The target is an antibiotic biosynthesis monooxygenase from Actinomycetes.

Target sequence: MSVIRARAVNQGRSADWAEAKATAGQMVDLARDFDGVHYYEMYVDEAEHRLVNLAEYADEAAWRAWIQANRPLGSQLMTTVDVIAMEVYGELSPELRASIMSYTAATTYPRLAG

Starting minibinder: SLLEQAEEYAEKQGGNEDRAFMRFIDESLDDEAALKALGLDDEKIEELKAAFIATAENINEENVEALKAKIAELES

Structure prediction before any mutation:
Amino acid sequence: MSVIRARAVNQGRSADWAEAKATAGQMVDLARDFDGVHYYEMYVDEAEHRLVNLAEYADEAAWRAWIQANRPLGSQLMTTVDVIAMEVYGELSPELRASIMSYTAATTYPRLAG
Amino acid sequence: SLLEQAEEYAEKQGGNEDRAFMRFIDESLDDEAALKALGLDDEKIEELKAAFIATAENINEENVEALKAKIAELES
């Protein structure tokens, strides 16, 4: 099984911005000690109210476990932002690809080599 | 039934009901024991997975309605 990486860009609304940042911070805290999450980082554009998430998961099972554990916070974040880009890198089973697409439209990039 | 539960969930979420319906089915597929308790045997669960995967490639009203019809068939 190979690593999977993801990049998501979340556009916040002015009214929800403080909540969006607080929720994203809680997601980073949850991920810090989560087995199989190699990194889970949030980056901010305060002027545009944008949050950019960069993450790497050890494999498909790790990502699925993360999705389940993060579901309450992820659902809460989704009430405060719109996902305007989602890019996923690595080898995805049809099942995981479909799971990702059920949450947001994503562009997937399978591994070219190695 | 799975169909009734998914439709109820999607209606209550607000926003895009088709995508909300898909999220519920995705979550349900992670709990095969619950699906079996609803009467879906292994063969029907595999048919549901295949239909969900196909629908996820292009989530729109027409395709989600076809998925709902498939689920109704599997539960009949």

All structures and effects described here come from computational prediction, not measurement.

## Variant 1: R23H and D26E

The variant combining R23H and D26E is predicted to bind far worse than the starting design. Both replacements sit in the binder's second helix, where Arg23 rests against the target's Ser102 and Tyr103, and Asp26 hydrogen-bonds to its Ser99. The variant has no reliable bound structure, and the two replacements' effects cannot be separated.

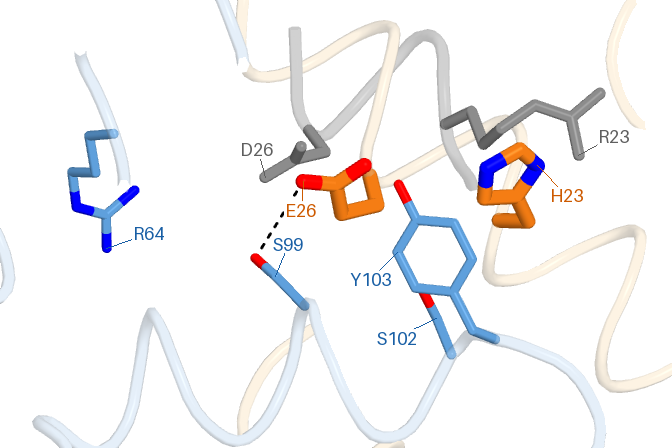
R23H and D26E near target Arg64, Ser99, Ser102 and Tyr103, with old side chains gray, new ones orange and target residues blue. The close-ups each come from a single predicted structure, whose polar contacts are dashed; the text follows the consensus of the predictions, so the two can differ.

## Variant 2: R19Y

With R19Y, the binder is predicted to perform like the running best, still the starting design. Arg19, also in helix 2, hydrogen-bonds to the backbone of target Met101 and lies against Ser102, Tyr103 and Thr104. Tyrosine keeps the packing without the bond, so its ring may compensate. Arg19 stays.

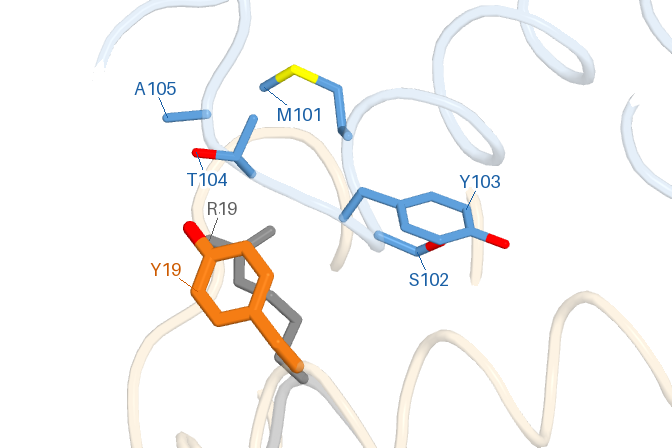
R19Y beside target Met101 through Ala105.

## Variant 3: M22A

M22A has essentially no effect on computed binding. Met22 in helix 2 leans on the target's Ser102, which the much shorter alanine only grazes. That contact appears to contribute little, and the running best is unchanged.

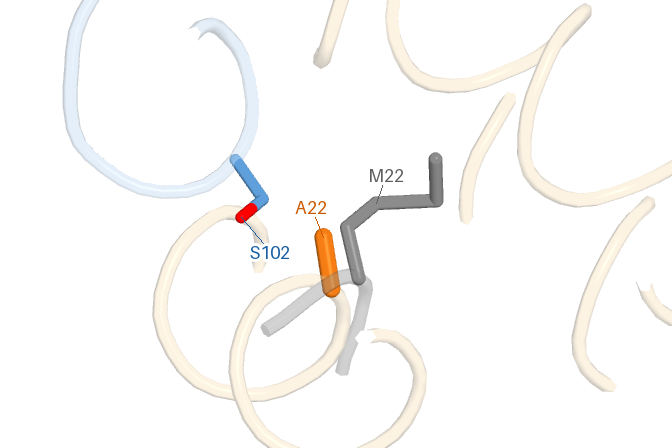
M22A beside target Ser102.

## Variant 4: D26L

D26L sends predicted binding sharply downward. Leucine still touches the target's Ser99 but cannot form aspartate's hydrogen bond. New contacts elsewhere, from binder Arg19 to target Ala105 and binder Ile59 to target Met101, do not make up for it. The serine hydroxyl probably needs a polar partner, and Asp26 stays.

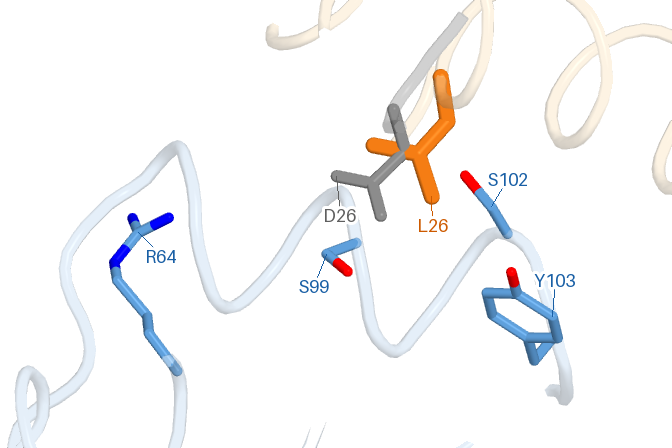
D26L near target Arg64, Ser99, Ser102 and Tyr103.

## Variant 5: D26N and E27W

With D26N and E27W together, predicted affinity rises. Asn26 preserves the hydrogen bond to target Ser99 without a charge. Next door, Glu27's salt bridge to target Arg71 gives way to a tryptophan that lies against Arg71 and Ser75, hydrogen-bonds to Tyr103, and bonds through its backbone to Gln68.

The binder's Tyr9 also gains a hydrogen bond to target Ser75, and its Arg23 reaches target Met78. The broader interface plausibly explains the gain, though neither replacement can be credited alone. Both enter the running best.

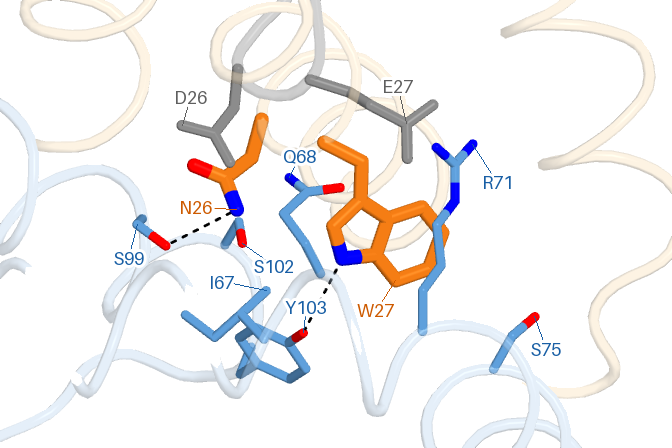
D26N and E27W among target Gln68, Arg71, Ser75, Ser99 and Tyr103.

## Variant 6: W27R

The binder bearing W27R is expected to engage the target less tightly than the running best. Arginine only brushes the target's Arg71 and Tyr103, and the new contacts of binder Tyr9 and Arg23 disappear. Losing the broad ring and placing a positive charge near Arg71 may both hurt. Trp27 stays.

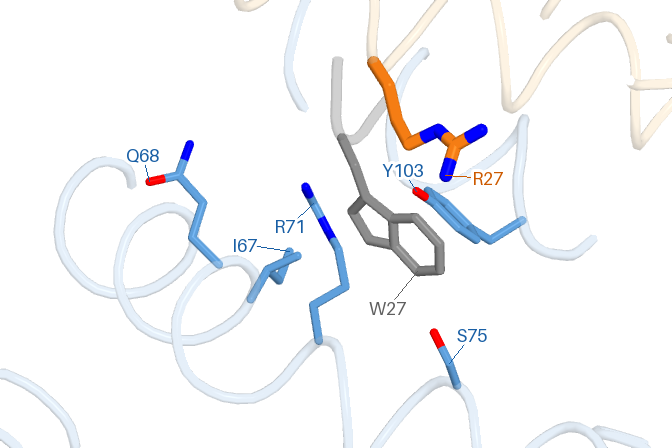
W27R near target Gln68, Arg71, Ser75 and Tyr103.

## Variant 7: A56F

The A56F variant is predicted to bind far worse and is dropped. Ala56, in the binder's fourth helix, sits against the target's Ala98. With phenylalanine there, no dependable complex emerges, possibly because the helices meet too closely to admit a ring.

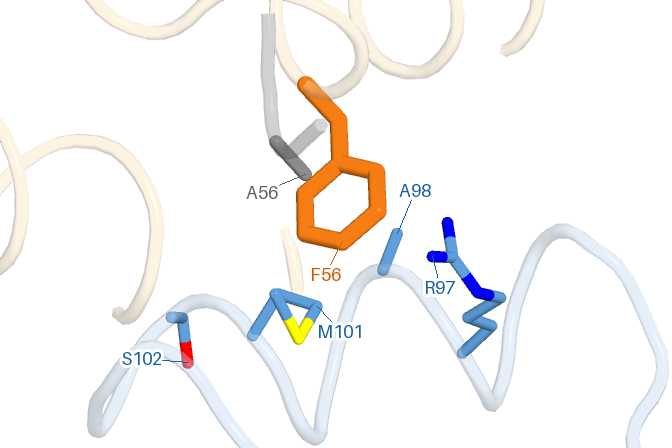
A56F near target Arg97, Ala98, Met101 and Ser102.

## Variant 8: F24L

The F24L binder underperforms the running best in the prediction. Both side chains at this helix 2 position make only glancing contact with target Arg71, so the interface contacts do not explain the loss. Phe24 stays.

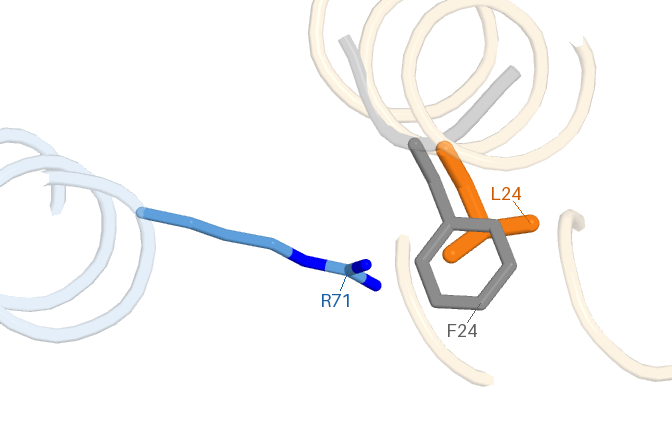
F24L near target Arg71.

## Variant 9: R19Y with Asn26 and Trp27

In this setting, R19Y has a favorable effect on computed binding. Here Arg19 bonds to the backbone of target Met101 and touches Ser102 and Thr104, but does not pack against Tyr103. Tyrosine gives up the bond and covers all three. Recovering Tyr103 may be why a previously neutral replacement now helps. Tyr19 joins the running best.

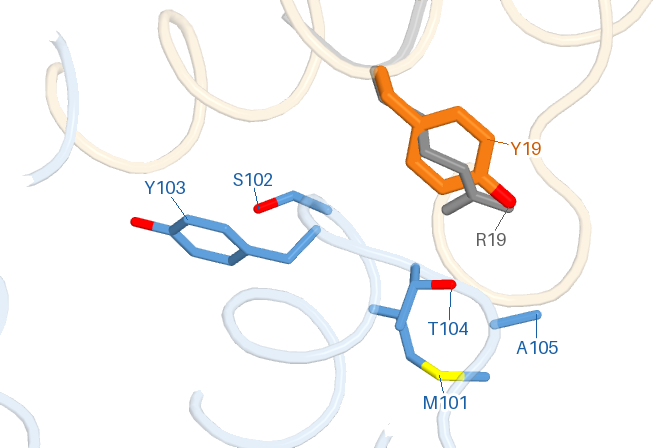
R19Y beside target Met101 through Ala105.

## Variant 10: M22A with Tyr19, Asn26 and Trp27

M22A leaves predicted binding level. Alanine again nearly loses touch with target Ser102, while binder Phe52 picks up a contact with that serine and Tyr9 stops packing against target Ser75. Methionine looks dispensable, but with nothing gained it stays.

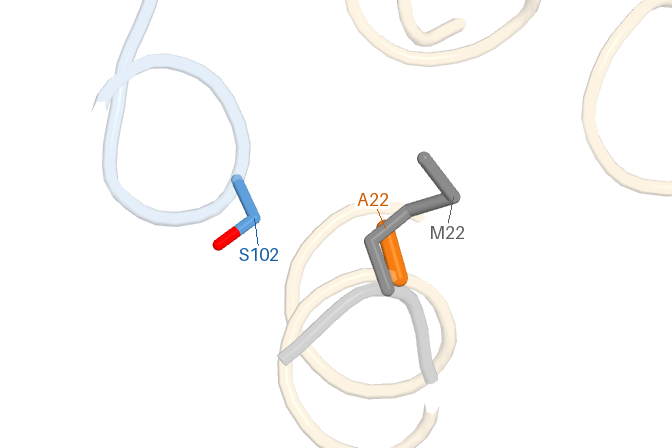
M22A beside target Ser102.

## Variant 11: F52Q

F52Q costs a large amount of predicted affinity and is dropped. Phe52 in helix 4 covers the target's Ala98, while glutamine hardly reaches it, and the neighboring Ile53 loses its contact with Ala98 too. A polar amide is probably a poor match for that methyl group.

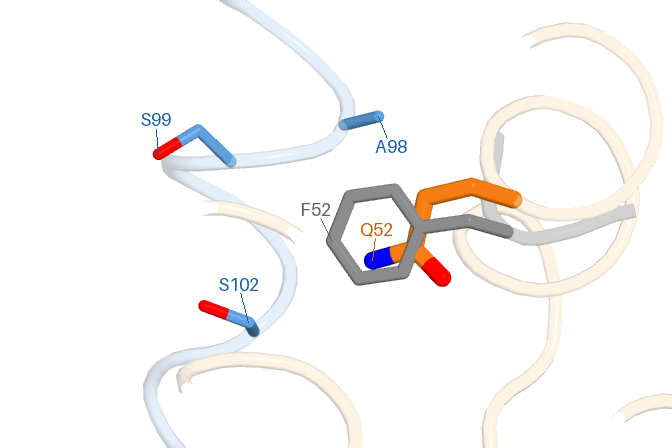
F52Q near target Ala98, Ser99 and Ser102.

## Variant 12: Y9F and Y19E

With Y9F and Y19E, the binder is expected to hold the target far less tightly than the running best. Y9F removes the hydroxyl that bonds from helix 1 to target Ser75. Y19E puts a carboxylate where a ring lay across target Ser102, Tyr103 and Thr104. No trustworthy bound structure results, and either replacement could be responsible. Neither is kept.

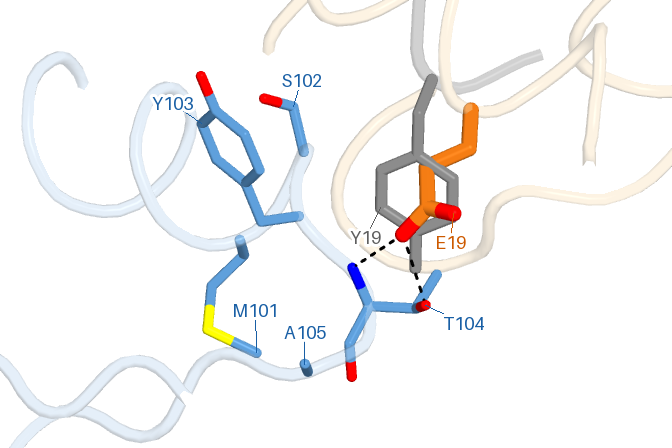
Y19E beside target Met101 through Ala105.

## Variant 13: W27D

The W27D variant is predicted to bind far worse, so Trp27 stays. Aspartate forms a salt bridge to target Arg71 and a hydrogen bond to Tyr103, and binder Asp30 pairs with Arg71 as well. But the ring's packing on Arg71 and Ser75 is gone, binder Tyr9 leaves Ser75, and binder Arg23 leaves target Met78. Covering this patch seems to matter more than matching its charge.

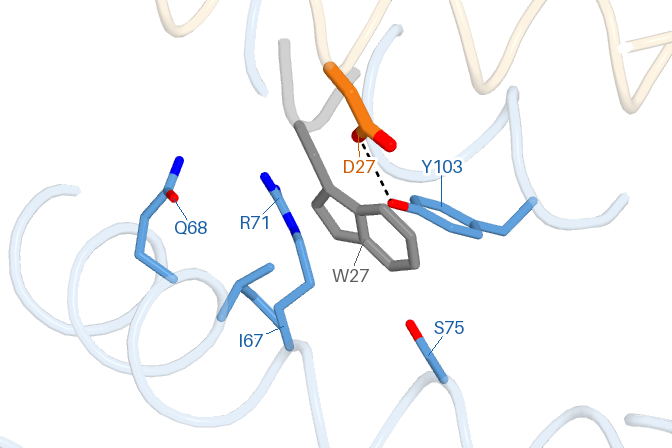
W27D near target Gln68, Arg71, Ser75 and Tyr103.

## Variant 14: Q13N

With Q13N, the modelled binder performs like the running best. Gln13 in helix 1 skims the target's Arg13, Ser75, Met78 and Thr79, and the shorter asparagine skims all but Ser75. Binder Gly14 gains a backbone hydrogen bond to target Arg13, while Tyr9 loses packing on Ser75. These small changes may cancel, and Gln13 stays.

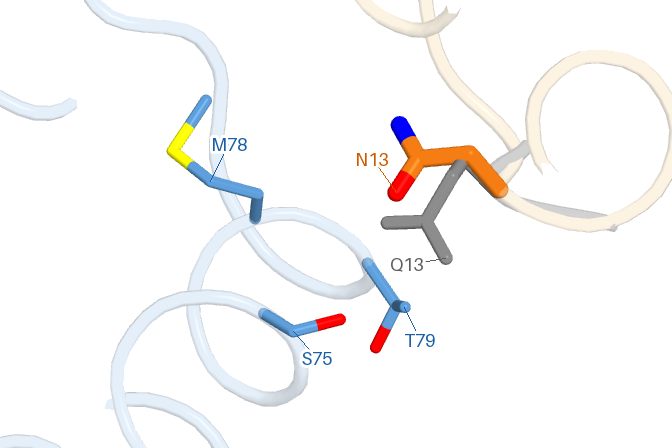
Q13N near target Ser75, Met78 and Thr79.

## Variant 15: R23T and I53N

R23T with I53N has a strongly unfavorable effect on computed binding. Thr23 keeps arginine's contact with target Tyr103 and its hydrogen bond to the Ser102 backbone, but stops packing against Met78 and Ser102. In helix 4, Ile53 spans target Pro94, Glu95 and Ala98, whereas asparagine touches only Ala98. Both sites lose coverage, so the blame cannot be divided. The pair is dropped.

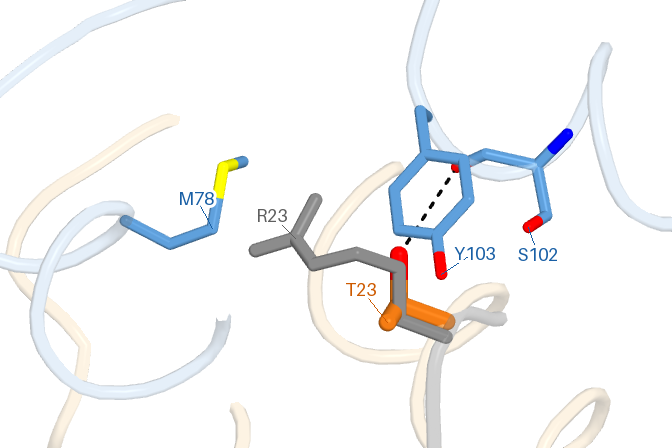
R23T near target Met78, Ser102 and Tyr103.

## Variant 16: R23W

Predicted binding falls steeply with R23W. Like arginine, tryptophan lies against target Met78, Ser102 and Tyr103 and hydrogen-bonds to the Ser102 backbone, so the contacts offer no explanation. Arginine's charge or flexibility may matter, and it stays.

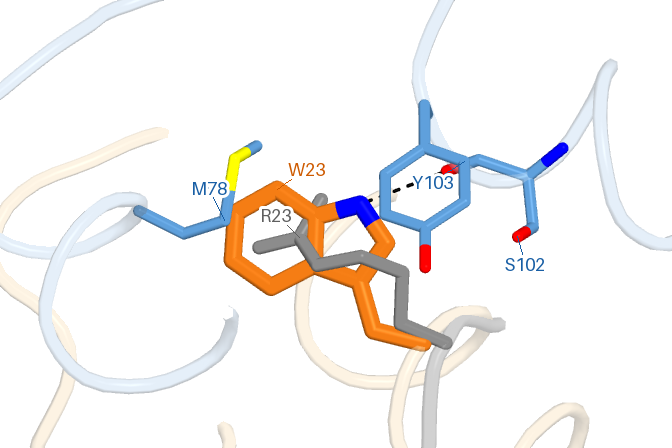
R23W near target Met78, Ser102 and Tyr103.

## Variant 17: Y19E

Y19E alone loses much predicted affinity, so Tyr19 stays. No credible complex forms once glutamate replaces the ring over target Ser102, Tyr103 and Thr104. A shorter, negative side chain likely suits this surface less than tyrosine or arginine. This replacement is enough to account for variant 12, leaving the effect of Y9F unknown.

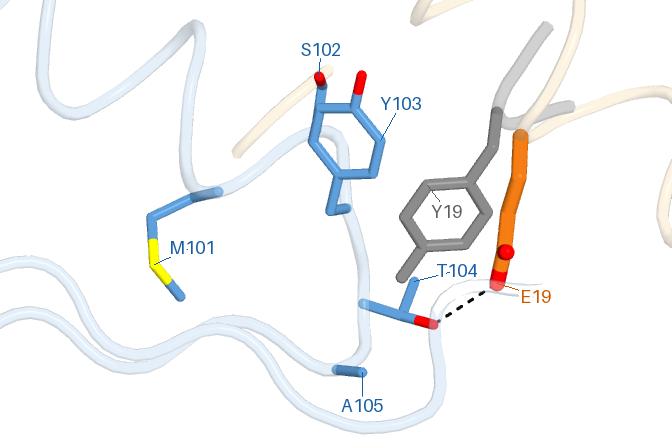
Y19E beside target Met101 through Ala105.

## Variant 18: Q13E

The binder bearing Q13E is expected to engage the target more tightly than the running best. Where glutamine made only light contact, Glu13 settles against target Met78 and Thr79, and its backbone hydrogen-bonds to target Arg13. Binder Tyr9 loses its bond to target Ser75. Closer packing may explain the gain, perhaps helped by attraction to Arg13, although no salt bridge is seen. Glu13 is kept.

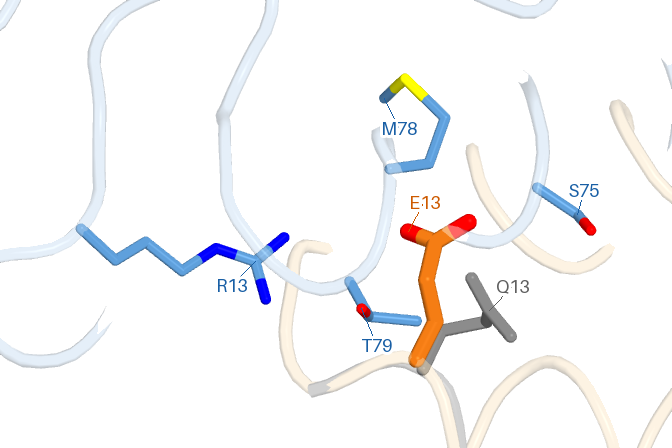
Q13E near target Arg13, Ser75, Met78 and Thr79.

## The final design and what the target wants

The best design overall carries Q13E, R19Y, D26N and E27W. It has a confidently modelled interface and is predicted to bind far better than the start.

Final sequence: SLLEQAEEYAEKEGGNEDYAFMRFINWSLDDEAALKALGLDDEKIEELKAAFIATAENINEENVEALKAKIAELES

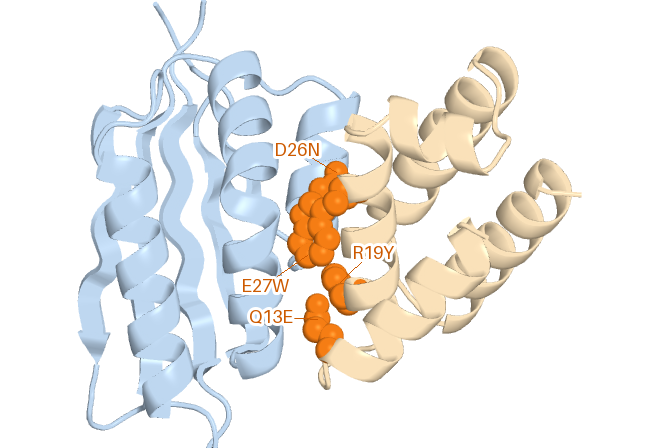
The final complex, with the target pale blue, the binder pale orange and side chains that differ from the start as orange spheres.

The predictions favor broad aromatic side chains on the binder's helix 2: Trp27 against target Arg71, Ser75 and Tyr103, and, once Asn26 and Trp27 are present, Tyr19 across target Ser102 to Thr104. Between them, they favor arginine at 23 and a short hydrogen-bonding side chain at 26 facing target Ser99. Phe24 is worth keeping for reasons the contacts do not show, while position 22 tolerates alanine.

On helix 4, they favor hydrophobic Phe52 and small Ala56 against target Ala98. Ile53 covers the same patch, though it was never replaced alone. On helix 1, they favor glutamate at 13, against target Met78 and Thr79. Salt bridges from binder Asp30 to target Arg64 and binder Glu57 to target Arg97 are present at both start and finish, but were not tested.

The computed results argue against glutamate at 19, tryptophan at 23, leucine at 24 or 26, arginine or aspartate at 27, glutamine at 52 and a bulky ring at 56.